User: The target is methylated-DNA--protein-cysteine methyltransferase from Actinomycetes.

Target sequence: MDIHSVIDSPLGPIHLVADDVGRLTRVSFDLAVRSGTHGQAGGLSGRAFTPEVFGVAERQFGEYFAGERTSFELPYAARGTAFQERVWAEVAALPYGSTTSYGELTARVGASRDRIRAVGAAVGANPLLIVVPCHRVVGATGALTGYAGGIDRKRDLLTLEGALQPQLWGALS

Starting minibinder: SLEEIRGEFNQRAMNVFIVQLKRLKQKGKSEETLQELKDIFKDALKKAAKAKNEEQIKKLRLKYFRKMYDFNMAN

The two are predicted to dock like this:
Amino acid sequence: MDIHSVIDSPLGPIHLVADDVGRLTRVSFDLAVRSGTHGQAGGLSGRAFTPEVFGVAERQFGEYFAGERTSFELPYAARGTAFQERVWAEVAALPYGSTTSYGELTARVGASRDRIRAVGAAVGANPLLIVVPCHRVVGATGALTGYAGGIDRKRDLLTLEGALQPQLWGALS
Amino acid sequence: SLEEIRGEFNQRAMNVFIVQLKRLKQKGKSEETLQELKDIFKDALKKAAKAKNEEQIKKLRLKYFRKMYDFNMAN
């Protein structure tokens, strides 16, 4: 049974999915449903089971966006093929405030250079945005080539973490 | 050293401020609202410049980072 929640953030709503043992299985910046209706994942009422992980996640995301937290302590299960899970494990180990390239990540996964496109596809399939920090994977020149939450959000996350230099021209004038 | 800690505070405060200012601009908030966030950030830098030890910087971080975040979320 999958349970769904939506939390607010400076980058817009964050959608959370948890499994029936209380592990996060998805974190995304999806738009609200087409009717504009929010709230109850899978048809559950607010009086049904609500995993503790949602409250913990809401607190930790608030701390992260406030600049107070640099790592997450959340139970999660990033489910995919064995190859995808190897890639996501290496992505999960990327330090806050740093970046790596797709080529460097491919080497860390233990795959040959001709697998860079497959690694990039696995990075793009990351089910747990921010928590598994795929925003820290960039092109060899630093290009922000893609992000499931959109390139603008990727830039904001990297700026927040200090991995990109912000342009402050006129911001204080 | 205190100067390294102050420098880190200033850099982290700027990173938070820039992201949150951008988001308020994208929401179309008034110049007055944007100026309030700028004033919170400027006050944080002024207080950090006067801080005399690491514990004072840690208290300023808790206060001002949360204040900027709360301001953004309220607007």
């Amino acid at each position: 049974m999958d349970i769904h929640s939506v939390i607010d953030s400076p980058l817009g709503p964050i959608h959370l999915v948890a499994d029936d043992v209380g592990r996060l299985t998805r974190v995304s910046f999806d738009l609200a449903v087409r009717s504009g209706t929010h709230g109850q994942a899978g048809g559950l009422s607010g009086r049904a089971f609500t995993p503790e992980v949602f409250g913990v996640a809401e607190r930790q995301f608030g701390e992260y966006f406030a600049g107070e937290r640099t790592s997450f302590e959340l139970p999660y299960a990033a489910r995919g093929t064995a190859f995808q899970e190897r890639v996501w494990a290496e992505v999960a180990a990327l330090p806050y405030g740093s970046t790596t390239s797709y080529g460097e990540l491919t080497a860390r996964v233990g795959a040959s250079r001709d697998r860079i496109r497959a690694v990039g596809a696995a990075v793009g399939a990351n089910p747990l945005l921010i928590v598994v920090p795929c925003h820290r994977v960039v092109g060899a020149t630093g290009a922000l080539t893609g992000y499931a939450g959109g390139i603008d959000r990727k830039r904001d996350l990297l700026t927040l973490e200090g991995a990109l230099q912000p342009q402050l021209w006129g911001a204080l004038s | 050293s205190l100067e390294e800690i102050r420098g880190e505070f200033n850099q982290r405060a700027m990173n938070v401020f820039i992201v949150q200012l951008k988001r308020l601009k994208q929401k179309g908030k008034s110049e007055e609202t944007l100026q309030e966030l700028k004033d919170i950030f400027k006050d944080a830098l002024k207080k950090a410049a006067k801080a005399k030890n690491e514990e004072q910087i840690k208290k300023l971080r808790l206060k001002y980072f949360r204040k900027m975040y709360d301001f953004n979320m309220a607007n």

Model: Every structure and change in binding described here is a prediction, not a measurement.

User: Is the first step, N15W+Q26R, an upgrade over the starting design?

Model: No, it's predicted to be a sideways move, so the start remains the running best. In binder helix 1, Trp15 keeps Asn15's contact with target Leu160 and extends to Glu161 and Gly162. Arg26 trades a hydrogen bond to target Asp152 for one to the Pro10 backbone and a salt bridge with Asp156. Binder Met14 and Val19 lose packing, perhaps cancelling the gains.

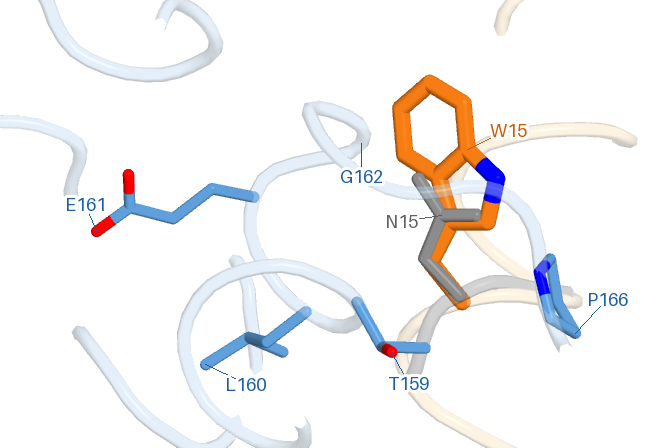
N15W near target Leu160, Glu161 and Gly162, with the old side chain gray, the new one orange and target residues blue. These views use one predicted model apiece and draw its polar contacts as dashes; the description keeps to bonds found in a majority of the models.

User: Does R12Q+M73Q strengthen or weaken the complex?

Model: It greatly weakens the predicted complex. Binder Arg12 hydrogen-bonds to target Tyr96, while Met73, in binder helix 3, lies against target Asp8, Ser9 and Pro10. The variant cannot be placed reliably on the target, so the glutamines' contacts are unknown.

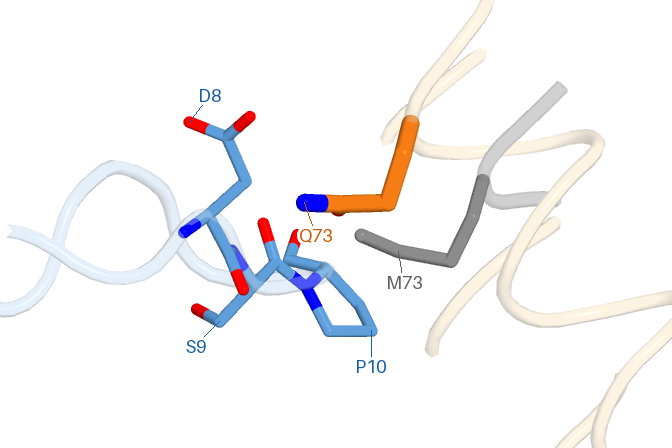
M73Q beside target Asp8, Ser9 and Pro10.

User: What happens to binding when the binder carries F65R?

Model: Binding is expected to deteriorate. Binder Phe65, in helix 3, rests on target Gly67, whereas arginine reaches Glu68 and forms a salt bridge with Glu63. That apparently fails to repay the loss of three links, from binder Arg12, Arg61 and Arg66 to target Tyr96, Gly67 and Glu68 respectively.

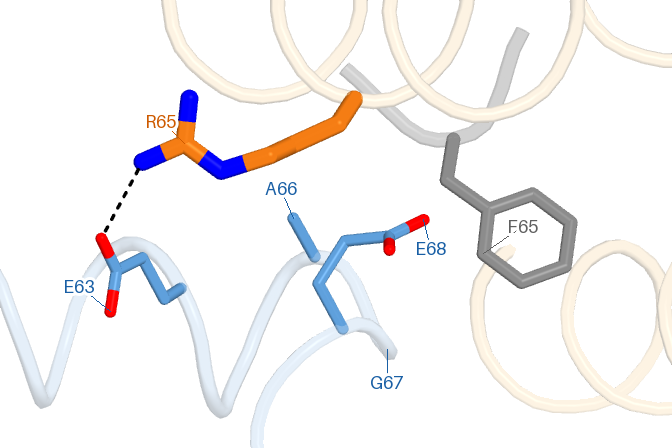
F65R with target Glu63, Gly67 and Glu68.

User: If the F65L variant were made, would it lose grip on the target?

Model: Yes, its predicted grip would loosen sharply. Leucine is still hydrophobic, but sits against target Glu68 instead of Gly67, and the same three arginine links disappear. A side chain leaning on Glu68 may disturb the polar contacts around it.

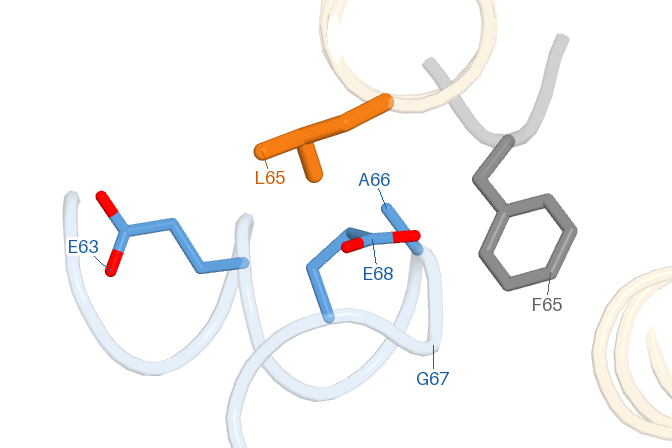
F65L with target Ala66, Gly67 and Glu68.

User: Is K22R+M73D an upgrade over the running best?

Model: No, it's a large predicted downgrade, with no dependable bound structure. Lys22, in binder helix 1, forms salt bridges with target Asp152 and Asp156, and arginine preserves its charge. Aspartate at binder position 73 would bring a negative charge near target Asp8, a plausible problem that this pair does not isolate.

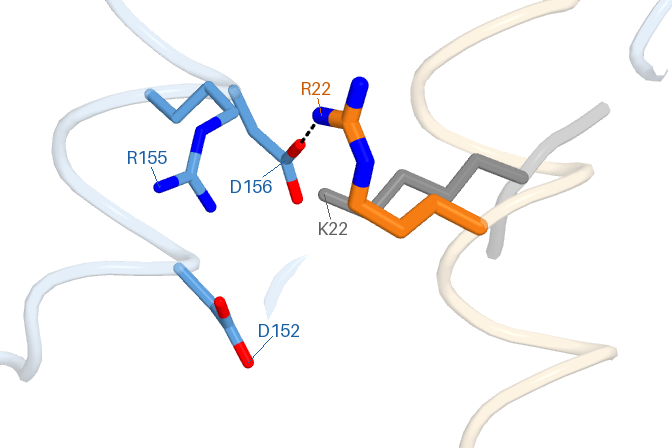
K22R among target Asp152, Arg155 and Asp156.

User: Does K22L+R66K make the complex stronger or weaker?

Model: Weaker, according to the prediction. Uncharged Leu22 gives up the salt bridges to target Asp152 and Asp156, and Lys66, in binder helix 3, fails to keep the one to target Glu68. Binder Arg23 and Gln26 also let go of Asp152, leaving that acidic patch short of partners.

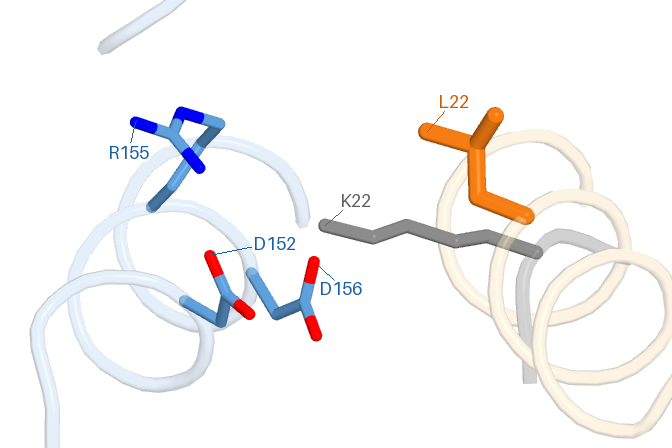
K22L among target Asp152, Arg155 and Asp156.

User: How does binding respond to V16I+N72V?

Model: Predicted binding improves, and this becomes the running best. In binder helix 1, Val16 only grazes the target, while the slightly larger isoleucine settles against target Gly67. In helix 3, Asn72 brushes target Pro10 and Val72 has no lasting contact. Better filling at position 16 may outweigh binder Arg23's lost contacts with target Leu11 and Asp152, but neither replacement is tested alone.

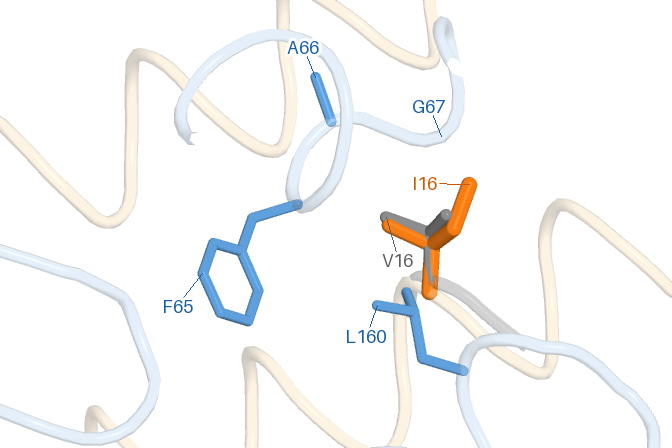
V16I near target Phe65, Ala66, Gly67 and Leu160.

User: Would an M14L+Y69V variant lose its grip?

Model: Yes, its modelled grip would loosen greatly. Leu14, in binder helix 1, keeps methionine's contacts with target Pro166 and Leu168. In helix 3, Tyr69 spans target Pro10, Gly62, Phe65 and Ala66, and valine no longer reaches Gly62. Losing the broad aromatic ring seems the likelier cause.

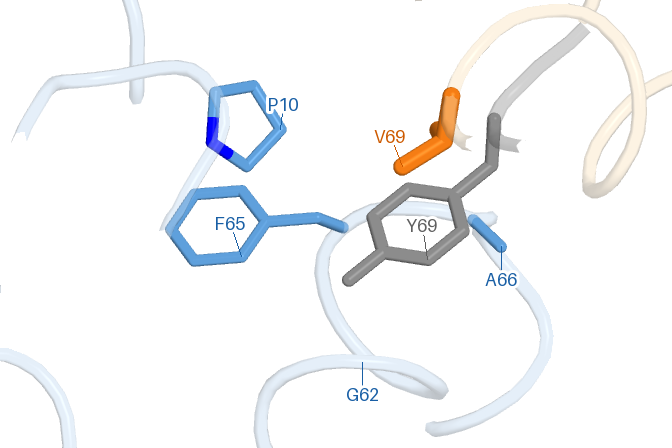
Y69V with target Pro10, Gly62, Phe65 and Ala66.

User: Is F9Y an upgrade for binding?

Model: No, it's computed as a sideways move and is not kept. Neither ring makes sustained target contact from this spot early in binder helix 1, so the added hydroxyl presumably has nothing to engage.

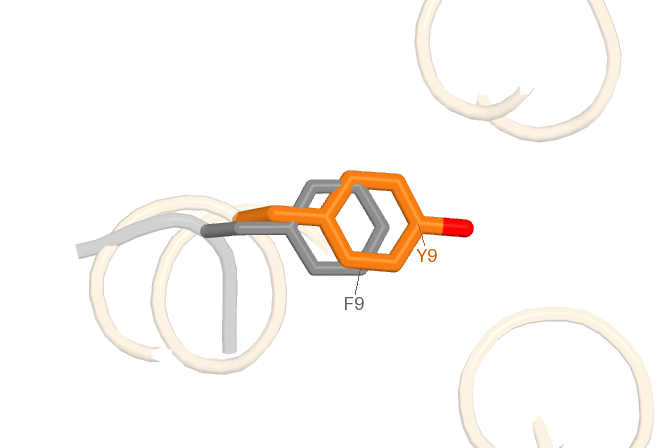
F9Y, with no target residue close enough to draw.

User: Does I16L+K22Y strengthen or weaken the complex?

Model: It weakens the modelled complex. Binder Leu16 touches target Ala66 and Leu160 as well as Gly67, but Tyr22 offers only a hydrogen bond to target Asp152, where lysine pairs with both Asp152 and Asp156. The missing charge may cost more than the added packing returns.

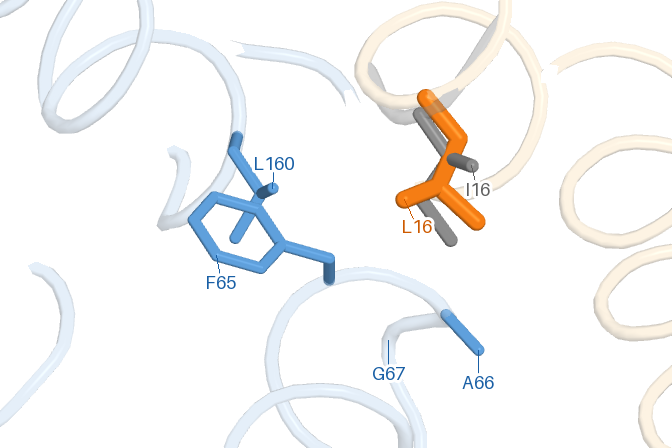
I16L near target Ala66, Gly67 and Leu160.

User: What happens to binding with N15L+K42V?

Model: It is predicted to deteriorate badly. In the running best, Asn15 lies against target Thr159 and Leu160, and leucine leaves them for Pro166. Lys42, in binder helix 2, only skims target Leu172, and valine holds no contact. Position 15 is therefore the more natural suspect, though both may contribute.

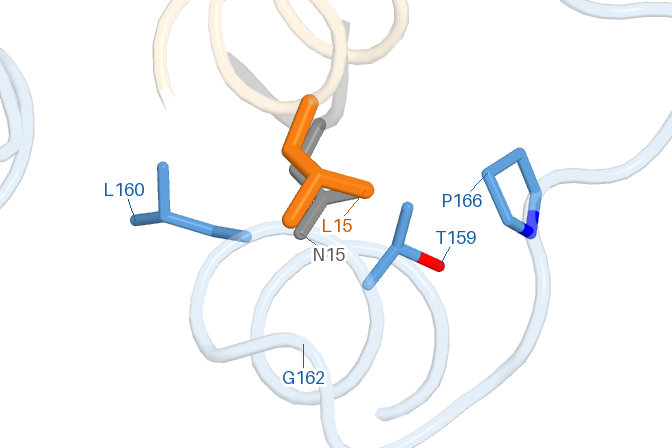
N15L with target Thr159, Leu160 and Pro166.

User: If the binder had I18L, would it lose grip?

Model: No, its predicted grip stays about the same, and Ile18 is retained. Leucine at this helix 1 position drops the contact with target Pro166, while binder Asn15 exchanges packing against target Leu160 for a hydrogen bond to the Thr159 backbone. These shifts may roughly balance.

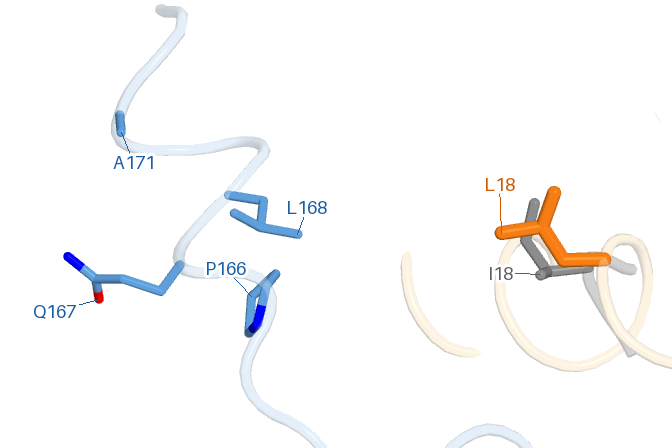
I18L near target Pro166, Leu168 and Ala171.

User: Would K38R+M73Q upgrade the running best?

Model: No, the prediction is a steep downgrade. Lys38, in binder helix 2, has only a faint contact with target Ala171 to lose. Gln73, however, scarcely reaches the target's Asp8, Ser9 and Pro10, which methionine covers. That stretch may need a hydrophobic partner, and new hydrogen bonds from binder Gln11 and Asn15 do not rescue the design.

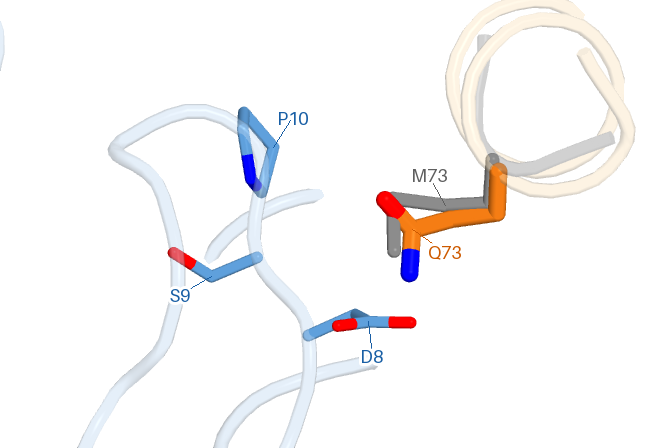
M73Q alongside target Asp8, Ser9 and Pro10.

User: Does R12K strengthen the complex or weaken it?

Model: It does neither in the prediction, so Arg12 stays. From binder helix 1, lysine keeps the hydrogen bonds to target Tyr96 and the Leu160 backbone, losing the one to Gly67. Another long, positive hydrogen-bond donor appears sufficient.

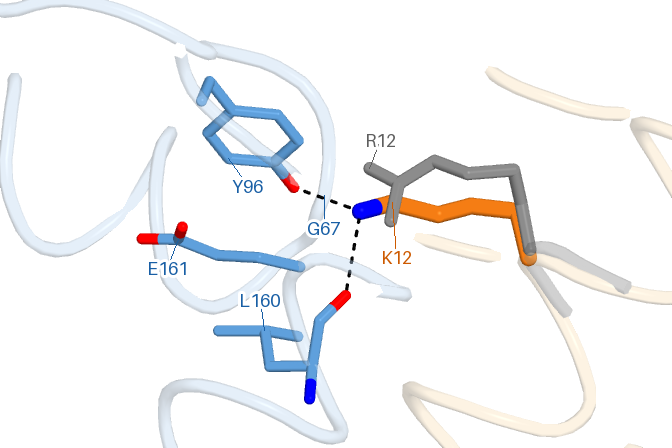
R12K with target Gly67, Tyr96 and Leu160.

User: What becomes of binding when the binder carries I18P+M73F?

Model: It is expected to deteriorate severely, and no trustworthy arrangement of the complex emerges. Proline removes the isoleucine that meets target Pro166 and, lacking a backbone NH, may distort binder helix 1. Phenylalanine may be too rigid to follow target Asp8, Ser9 and Pro10 as methionine does. Either could be responsible.

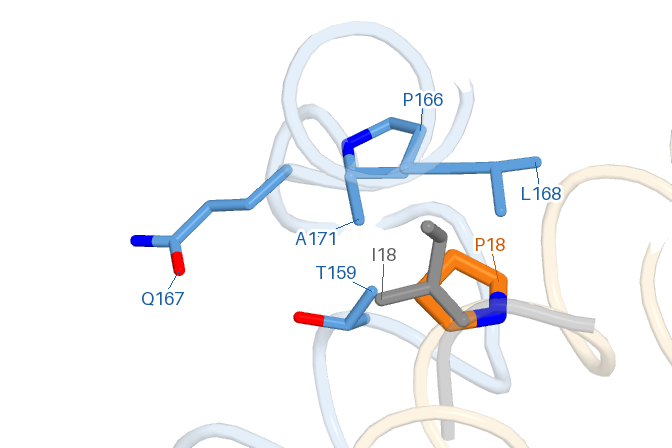
I18P near target Thr159, Pro166 and Leu168.

User: Would the F65G variant lose grip on the target?

Model: No, its predicted grip would tighten, making it the running best. Binder Phe65 by now only brushes target Ala66 and Gly67. Glycine keeps a faint touch on Ala66, and binder Leu62 comes to rest against target Glu68, although binder Arg12 loses its bond to target Leu160. Removing the side chain may let helix 3 seat better, which arginine and leucine would not allow.

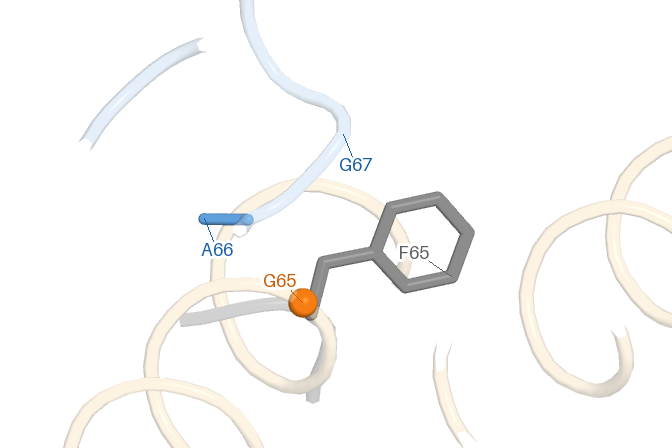
F65G beside target Ala66 and Gly67.

User: Is R61K+M73V an upgrade over that design?

Model: No, it's a major computed downgrade. In binder helix 3, Lys61 loses only arginine's marginal contact with target Gly67, while Val73 hardly reaches target Asp8 and Pro10 and misses Ser9. Binder Val72 now meets Pro10, apparently without compensating. This suggests position 73 needs length as well as hydrophobicity.

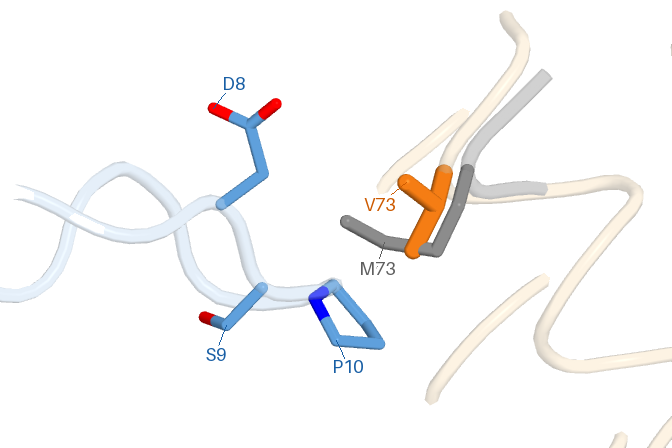
M73V beside target Asp8, Ser9 and Pro10.

User: Does N15M strengthen or weaken the complex?

Model: It weakens the predicted complex greatly. Binder Asn15 sits against target Leu160, whereas methionine lies on Thr159 and Gly162. Leucine also leaves Leu160 and tryptophan does not, so that contact may matter. Yet the I18L step loses it without clear harm, so contacts only partly explain the drop.

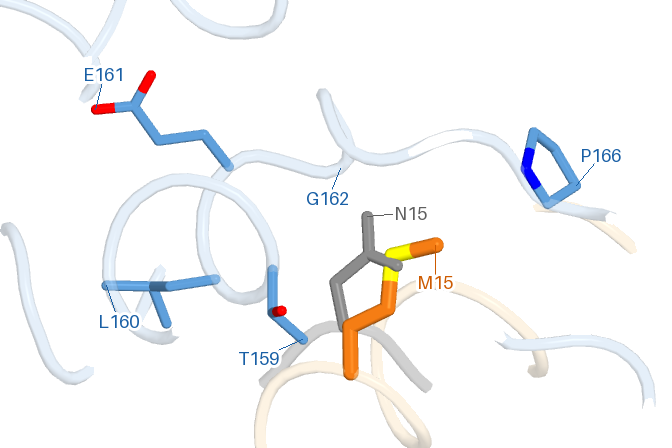
N15M with target Thr159, Leu160 and Gly162.

User: Which design is best overall?

Model: The one carrying V16I+F65G+N72V, which is predicted to bind far better than the start, with a confidently modelled interface.

Final sequence: SLEEIRGEFNQRAMNIFIVQLKRLKQKGKSEETLQELKDIFKDALKKAAKAKNEEQIKKLRLKYGRKMYDFVMAN

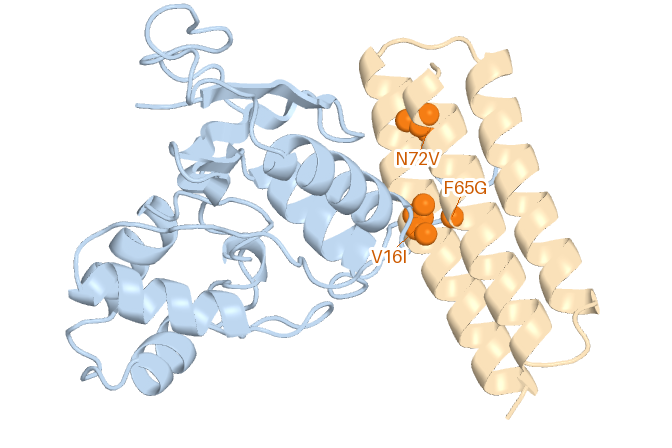
The whole final complex, with the target pale blue, the binder pale orange and the replacements V16I+F65G+N72V as orange spheres.

User: What does this target want from a binder?

Model: The predictions favor a largely hydrophobic face on binder helix 1. Ile16 meets target Gly67, and binder Val19 meets target Asp156, Thr159 and Leu160. Binder Met14, Phe17, Ile18 and Leu21, with Phe41 from helix 2, cover the target's Pro166, Leu168, Ala171 and Leu172. Compact, polar Asn15 suits the spot beside target Leu160, and binder position 12 accepts arginine or lysine.

They also favor positive charges facing the acidic patches: binder Lys22 at target Asp152 and Asp156, supported by a hydrogen bond from binder Gln26, and binder Arg66 at target Glu68. On binder helix 3, they favor glycine at 65, a broad aromatic Tyr69 and a long, flexible, nonpolar Met73, the latter two sharing target Pro10.

They disfavor methionine at binder position 15 and arginine or leucine at 65. Designs that neutralize Lys22, shrink Tyr69, replace Met73 or put proline in helix 1 are also predicted to bind less well, although that evidence comes entirely from paired replacements.